# A nanobody against Profftella ribosome-binding factor A

Let's begin with a glutamate. It sits on a strand of our target, ribosome-binding factor A from Profftella, two positions from a lysine, so opposite charges lie side by side, with helices nearby.

Here is the target: MNQKKNTLERLSRIENQIQRDISEIIAFDIQNPIINIITITEVKITLDYSYAKIFFTTFNKDISIKNILDNLSKAKNYIRFKLSKKLHIHTLPILNFFYDNSIENAMMISKLIDGVLNKNTNN

And our starting nanobody: EVQLAESGGGLVEPGGSLRLSCAASGRTIIDYSMGWGRQAPGKQRELVATITRAGLAIYVDSVKGRFTISRDNAKNTVYLQMNSLKPEDTAVYYCNAQLRDFDGNVINSWGQGTQVTVSS

Predicted structure:
Amino acid sequence: MNQKKNTLERLSRIENQIQRDISEIIAFDIQNPIINIITITEVKITLDYSYAKIFFTTFNKDISIKNILDNLSKAKNYIRFKLSKKLHIHTLPILNFFYDNSIENAMMISKLIDGVLNKNTNN
Amino acid sequence: EVQLAESGGGLVEPGGSLRLSCAASGRTIIDYSMGWGRQAPGKQRELVATITRAGLAIYVDSVKGRFTISRDNAKNTVYLQMNSLKPEDTAVYYCNAQLRDFDGNVINSWGQGTQVTVSS
């Protein structure tokens, strides 16, 4: 019971540390304008630390998400190497990058809720 | 499930400042990305500021440099300091909490909103 809580708290701390470390690597260690425009929003890792999902967003309208993902895919081994110099855990996770559409999804969910309420209440 | 209660809205002249507060209850916010959305009359709700679990603040361009989001996990509270307010900032402002699972699914919670009106 207490060990399960401690494990989840440690996992959360590591997720937050990876988010900060990768943000720093992208800002200062990578000279690629396509990658430099992204913001790392969240990290989720497996309980055994073997795999990490790295979520990102951008407010730049001129560069496609596909182009950003292609550039991240080419850079991910270098990013993982730089992370190994910052992160002191037994297992260094394999990194995969995903576009964070949570801002868009929040807006879409708000529209659906408003639409349902309007039909139900004849707003 | 997390409940969110906003406060601090009001009427202010252009160039003025307001500080919004969002008190969370039911769950601690430590595991949530927190944010502020706004909805102006006749427009879609937009998320204008987010602060991640790790404390990284993210802003849309229209508010960058004028708005500051912050979180106080010990008080279970999120703030939005709004400076240099413009008439186009007039909207209902909603507190947002996002809980992400490993598969990337996000559960959003929204507060009831607080009105901000910027007019001369």

Structures and changes in binding alike are computed predictions, and nothing here is measured. Numbering runs sequentially along each chain, without an antibody scheme. Replacements are always in the binder, and each mutant is compared with its parent, the best design so far.

## 1. p.Arg53Lys + p.Leu99Arg + p.Asp101Ser

In CDR2, Arg53 hydrogen-bonds to target Ser12 and forms salt bridges with Glu15 and our opening glutamate, Glu42. In CDR3, Leu99 has no lasting contact and Asp101 grazes target Lys44.

Predicted binding stays put, so we keep the parent. The binder resettles, its lysine retaining the Glu15 bridge while Arg99 and Ser101 engage nothing. Perhaps either positive side chain serves at 53.

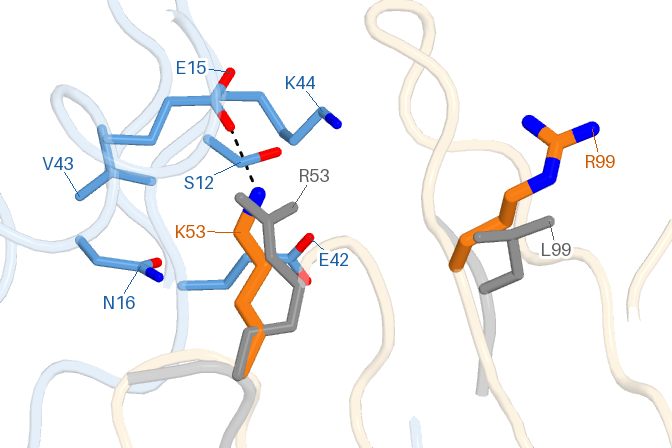
Here are p.Arg53Lys + p.Leu99Arg near target Glu15 and Glu42, with old side chains gray, new ones orange and target residues blue. Here and below, any dashes link polar atoms that lie close in one sampled model; the text follows the consensus of the predictions, so the two can differ.

## 2. p.Asp31Asn + p.Ile58Ser + p.Asp103Glu

Ile58, in CDR2, rests against target Thr39 and Phe59. Asp31 (CDR1) and Asp103 (CDR3) only brush target Ser12 and Lys53, respectively.

This mutant is predicted to perform worse than the parent, which stays. It cannot be placed reliably, so lost hydrophobic bulk at 58 is only a suspect.

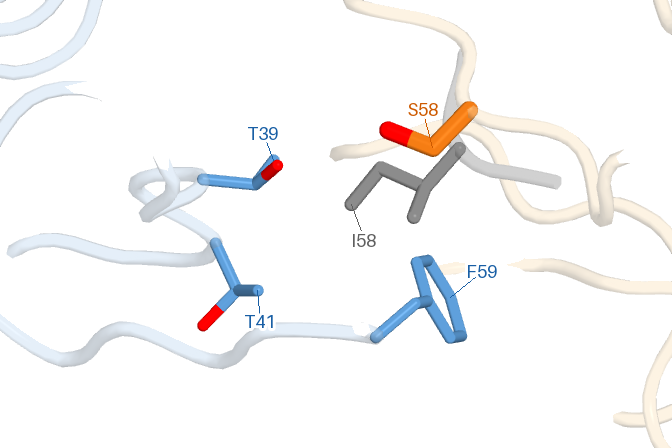
We see p.Ile58Ser with target Thr39, Thr41 and Phe59.

## 3. p.Ile58Phe + p.Gly104Asp

Again we replace the isoleucine lying against target Thr39 and Phe59, along with CDR3's Gly104, which skims target Phe55.

The prediction suggests little change in affinity, and the parent remains. In a shifted pose, the new ring meets target Ser102 and Ile103 while Asp104 finds no partner, plausibly an even trade of contacts.

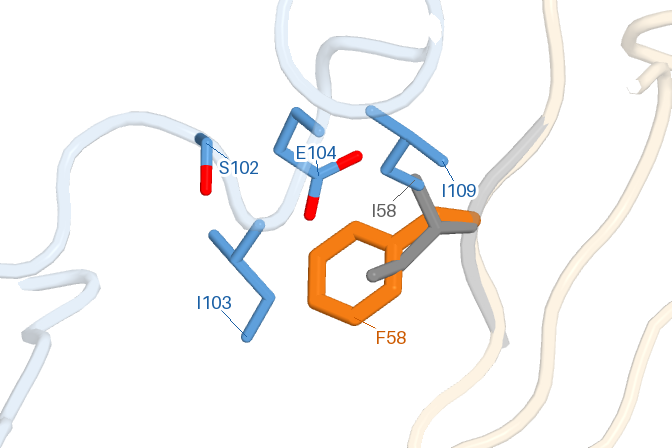
This overlay shows p.Ile58Phe near target Ser102 and Ile103.

## 4. p.Gln98Tyr + p.Phe102Asp

Both sit in CDR3. Gln98 hydrogen-bonds to target Ser102. Phe102 lies across target Lys44, Ile45, Thr46, Tyr51 and Lys53, with a backbone hydrogen bond to the last.

Modelled affinity is far lower, so we keep the parent. No trustworthy pose emerges. Giving up the ring's broad contact may hurt, as may crowding at 98.

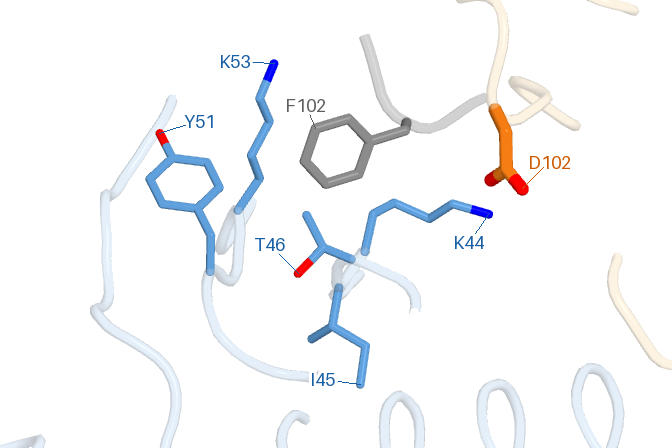
Here p.Phe102Asp is laid onto the parent's pose beside target Lys44, Tyr51 and Lys53.

## 5. p.Ser33Arg + p.Arg53Lys + p.Ile58Phe

Ser33, in CDR1, hardly reaches target Thr41. Arg53 bridges target Glu15 and Glu42, and Ile58 meets target Thr39 and Phe59.

This mutant is expected to bind better and becomes the parent. With the binder repositioned, Arg33 pairs with target Asp100, hydrogen-bonds to Ser102 and leans on Ile103. The new lysine holds target Glu15, and the ring spans target Thr41, Thr57, Phe59 and Ile103. Arginine's reach and charge are a tempting explanation, but all three replacements share the credit.

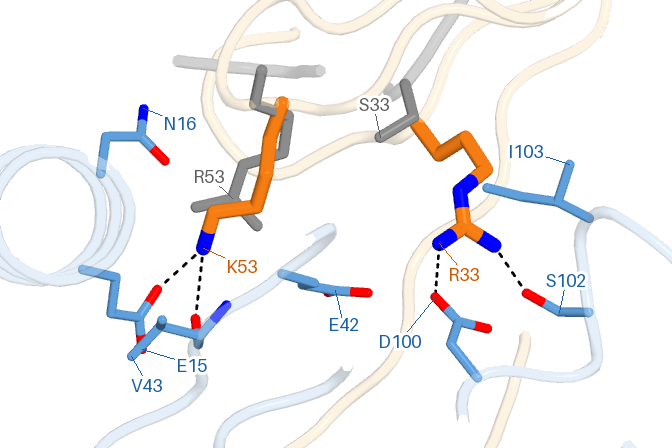
We see p.Arg53Lys + p.Ser33Arg among target Glu15, Glu42, Asp100 and Ser102.

## 6. p.Arg33Lys + p.Phe102Trp

Arg33 engages target Asp100, Ser102 and Ile103, while the binder's Phe102 covers target Lys44 through Thr46 and Lys53.

Predicted binding goes down, and the parent stays. Tryptophan preserves the ring's contacts and adds target Tyr51, but Lys33 keeps only the bond to target Ser102. Charge alone seems unable to substitute for arginine's broad guanidinium group.

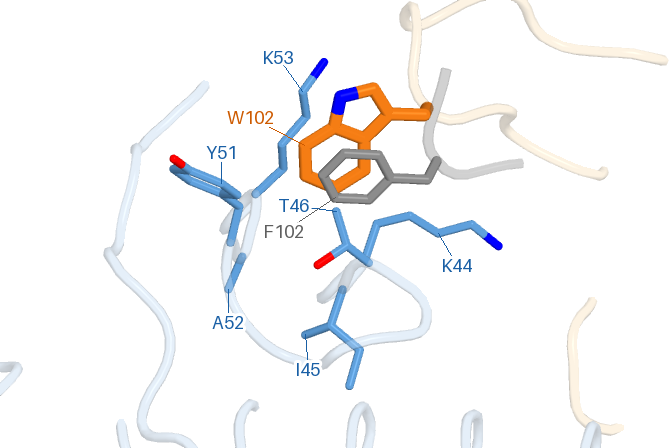
Here is p.Phe102Trp beside target Lys44, Tyr51 and Lys53.

## 7. p.Ala54Asn + p.Asp101Ser + p.Phe102Asp

Ala54, in CDR2, touches target Gln19. Asp101 grazes target Lys44, and Phe102 covers that lysine and its neighbours.

The mutant performs far worse in the prediction and is dropped. The pose moves, and Asn54 hydrogen-bonds to target Gln19, but Asp102 retains only the backbone bond to target Lys53. Losing the ring without adequate compensation is a likely cost.

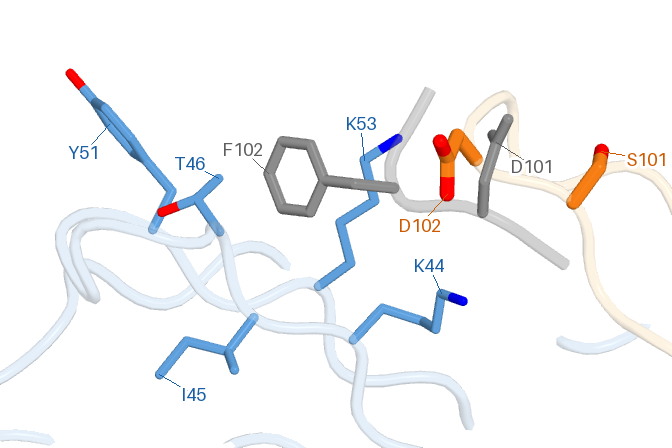
We see p.Phe102Asp + p.Asp101Ser near target Lys44 and Lys53.

## 8. p.Leu56Met + p.Phe58Ile

In CDR2, Leu56 skirts target Gln19 and Thr39 through Thr41. Phe58 spans target Thr41, Thr57, Phe59 and Ile103.

The prediction points to an affinity loss, so the parent stands. Met56 reaches target Thr39, but Ile58 keeps only target Phe59. In this pose, the smaller side chain probably underfills the patch.

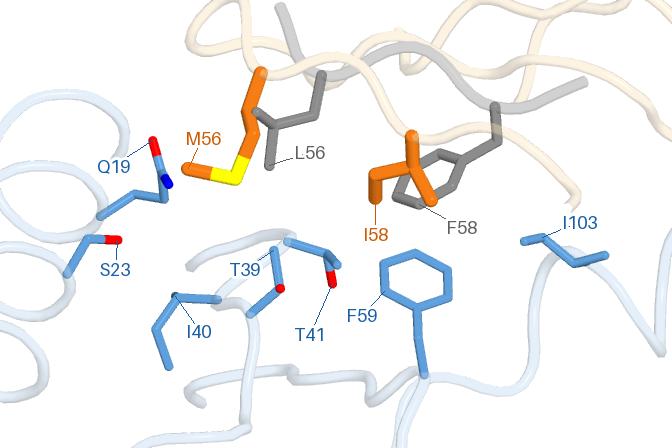
Here are p.Phe58Ile + p.Leu56Met with target Thr39, Phe59 and Ile103.

## 9. p.Ile30Asn + p.Arg33Asn

Both are in CDR1, where Ile30 rests on target Ser12 and Arg33 reaches target Asp100, Ser102 and Ile103.

Computed affinity is lower, and we keep the parent. The binder shifts, Asn30 loses contact, and Asn33 hydrogen-bonds to target Glu42 and the Thr41 backbone. These neutral bonds apparently cannot repay the lost salt bridge and packing.

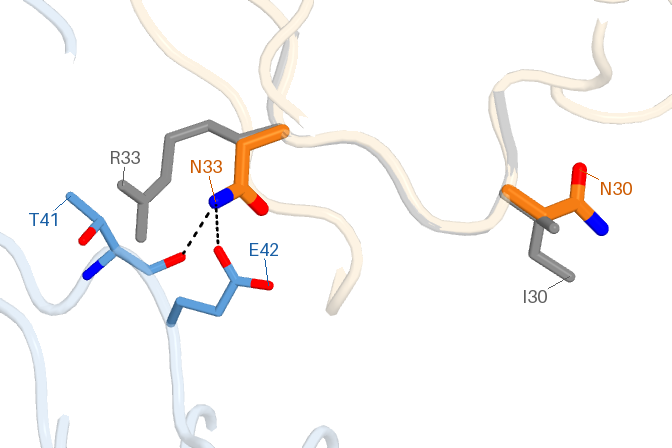
This overlay shows p.Arg33Asn + p.Ile30Asn with target Thr41 and Glu42.

## 10. p.Thr28Lys + p.Lys53Asn

Thr28, in CDR1, touches target Glu9. The binder's Lys53 pairs with target Glu15 and contacts Asn16, Glu42 and Val43.

This mutant is expected to bind far worse and is set aside. In an altered pose, Lys28 gains a salt bridge to target Glu9, but Asn53 scarcely reaches anything. The glutamates facing position 53 probably need a long, positive partner.

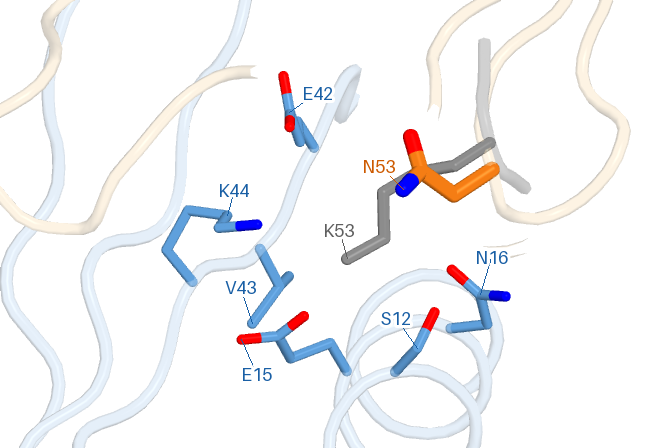
We see p.Lys53Asn among target Glu15, Asn16 and Glu42.

## 11. p.Arg33Ser + p.Phe102Glu

We replace Arg33, partner of target Asp100, and Phe102, which lies across target Lys44 and Lys53.

Predicted binding drops sharply, and the parent stays. Ser33 makes no lasting contact and Glu102 merely brushes the two lysines. Two contact patches are given up together, so we cannot apportion the cost.

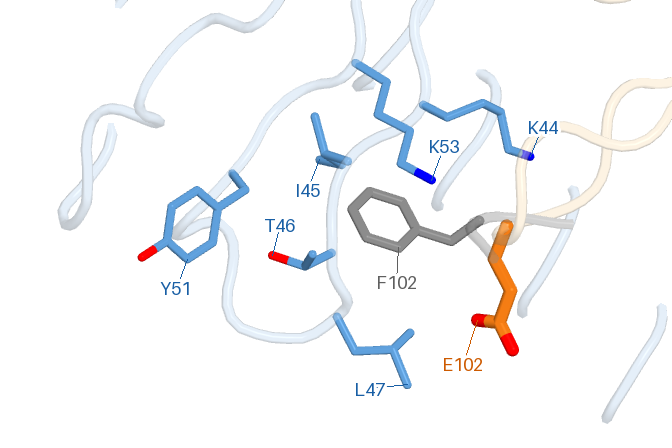
Here is p.Phe102Glu beside target Lys44 and Lys53.

## 12. p.Phe58Thr + p.Phe102Pro

Phe58 covers the patch around target Phe59 and Ile103, and Phe102 the one around target Lys44.

The mutant is predicted to perform far worse, so we keep the parent. Its placement is uncertain. Removing both rings plausibly costs packing, and proline, lacking an amide hydrogen, may disturb backbone bonding.

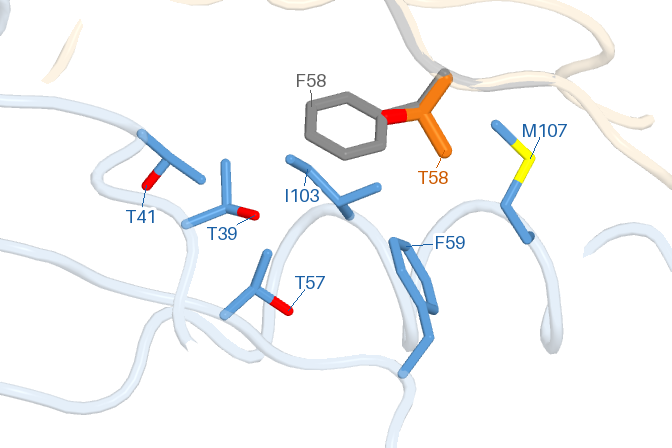
Here p.Phe58Thr is laid onto the parent's pose near target Thr41, Phe59 and Ile103.

## 13. p.Thr28Pro + p.Asn108Asp

Thr28 rests against target Glu9, while Asn108, in CDR3, has no regular partner.

The prediction points to an affinity gain, and this becomes the parent. Pro28 still touches target Glu9, and Asp108 still touches nothing. Proline might stiffen CDR1, but the contacts do not explain the result.

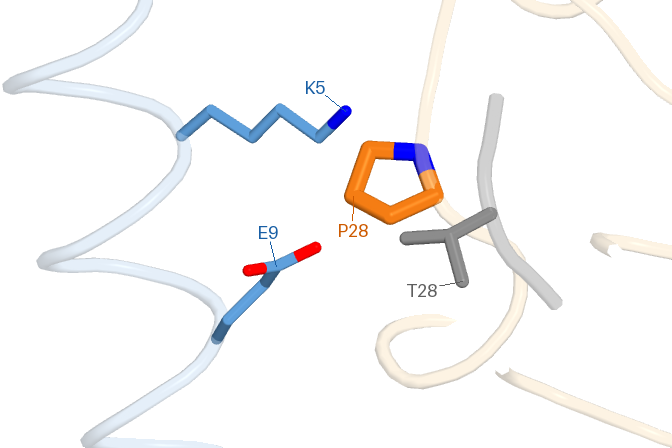
We see p.Thr28Pro near target Lys5 and Glu9.

## 14. p.Phe102Glu + p.Gly104Asp

Phe102 covers target Lys44 through Thr46, Tyr51 and Lys53. Gly104 makes no lasting contact.

Modelled affinity is higher, so we carry both replacements forward. Glu102 only grazes target Lys53, but Asp104 bridges target Lys44 and Lys53 and rests against Phe55. The binder's own Lys53 also gains a bridge to target Glu42.

Charge pairing seems to compensate for the ring. Each replacement has appeared before, in other company, without a predicted gain, so context evidently matters.

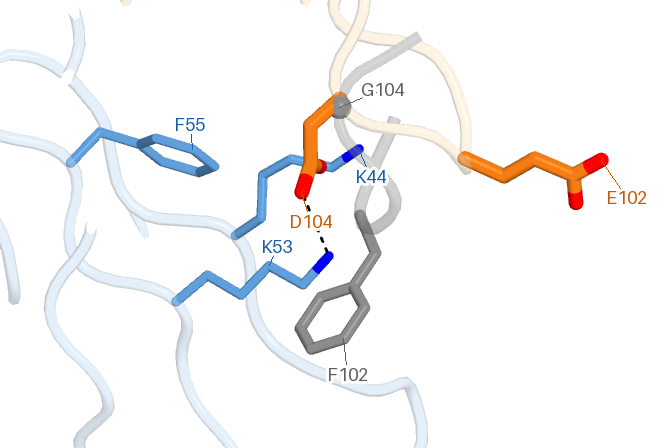
This overlay shows p.Phe102Glu + p.Gly104Asp with target Lys44, Lys53 and Phe55.

## 15. p.Ile30Glu + p.Tyr59Glu

Ile30 rests on target Ser12, and Tyr59, in CDR2, skims target Met107 and Ile109.

This mutant is expected to bind far worse, and the parent remains. Neither glutamate finds a partner, the pose moves, and binder Asp31 loses its bond to target Ser12. A helix carrying Glu9 and Glu15 may be unwelcoming to more negative charge.

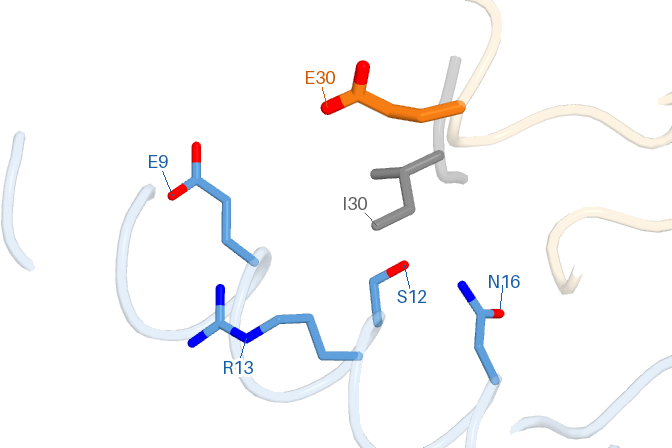
Here is p.Ile30Glu near target Glu9, Ser12 and Arg13.

## 16. p.Arg33Lys + p.Arg100Asn

Both arginines pair with target Asp100. Arg100, in CDR3, also bridges target Glu42 and lies against Lys44 and Phe55.

Predicted binding falls steeply, so the parent stays. No dependable pose is found, but weakening both partners of that aspartate is a plausible cause.

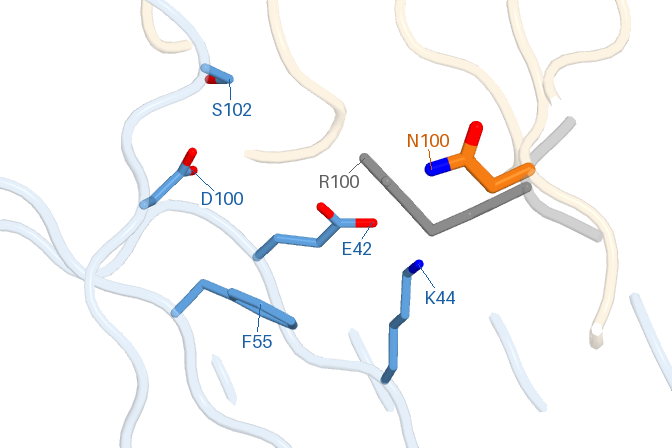
We see p.Arg100Asn among target Glu42, Phe55 and Asp100.

## 17. p.Phe58Gln + p.Arg100Lys

Phe58 contacts target Thr39, Phe59 and Ile103, while Arg100 links target Glu42 and Asp100.

The mutant performs far worse in the prediction and is dropped. Again we have no reliable placement. Glutamine may suit the hydrophobic patch poorly, and lysine may struggle to span both carboxylates.

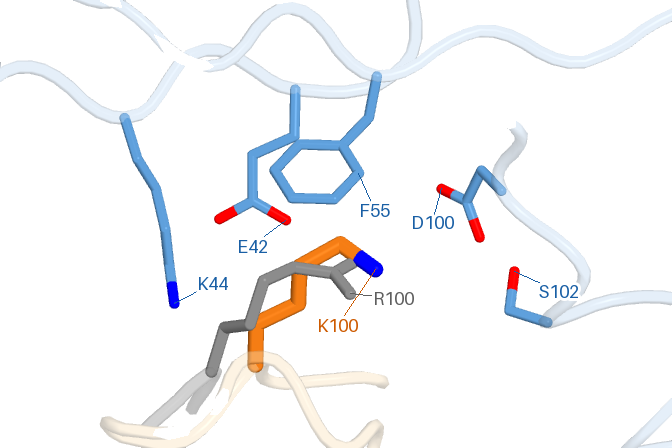
Here is p.Arg100Lys among target Glu42, Phe55 and Asp100.

## 18. p.Ile30Leu + p.Phe58Tyr

Ile30 touches target Ser12, and Phe58 sits against target Thr39, Phe59 and Ile103.

The prediction points to a large affinity loss, so we keep the parent. The binder shifts and Leu30 loses contact. Tyr58 hydrogen-bonds to the target's Ile40 backbone but leaves Phe59 and Ile103. Its hydroxyl may draw the ring away, though leucine's different shape could matter too.

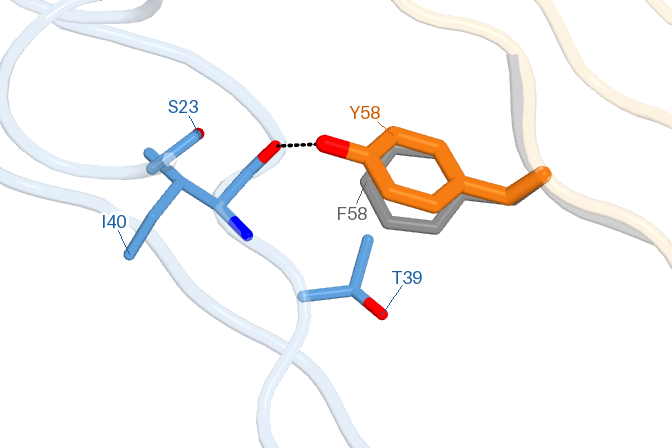
This overlay shows p.Phe58Tyr near target Thr39 and Ile40.

## What this target wants

Our best design is mutant 14, with a confidently modelled interface and far better predicted binding than the start. It carries p.Thr28Pro + p.Ser33Arg + p.Arg53Lys + p.Ile58Phe + p.Phe102Glu + p.Gly104Asp + p.Asn108Asp.

Here is its sequence: EVQLAESGGGLVEPGGSLRLSCAASGRPIIDYRMGWGRQAPGKQRELVATITKAGLAFYVDSVKGRFTISRDNAKNTVYLQMNSLKPEDTAVYYCNAQLRDEDDNVIDSWGQGTQVTVSS

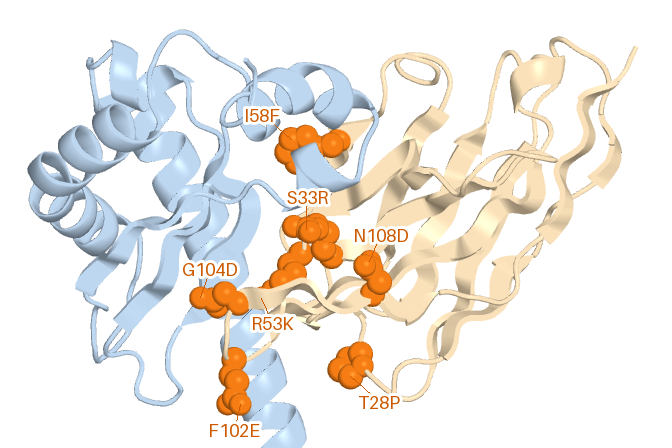
The final complex shows the target pale blue, the binder pale orange and side chains changed from the start as orange spheres.

The predictions favor long, positive side chains facing the target's acids: arginine at binder position 33 for Asp100, arginine at 100 for Glu42 and Asp100, and lysine, or perhaps arginine, at 53 for Glu15 and Glu42. They favor phenylalanine at 58 against target Phe59 and Ile103, and isoleucine at 30 against target Ser12. Target Lys44 and Lys53 accept a ring at binder position 102, but Glu102 together with Asp104 is preferred.

They discourage shortening those positive side chains, swapping either CDR1 or CDR3 anchoring arginine for lysine, putting small or polar residues at 58, and removing the ring at 102 with nothing to compensate. Since replacements always come in groups here, each preference remains an inference.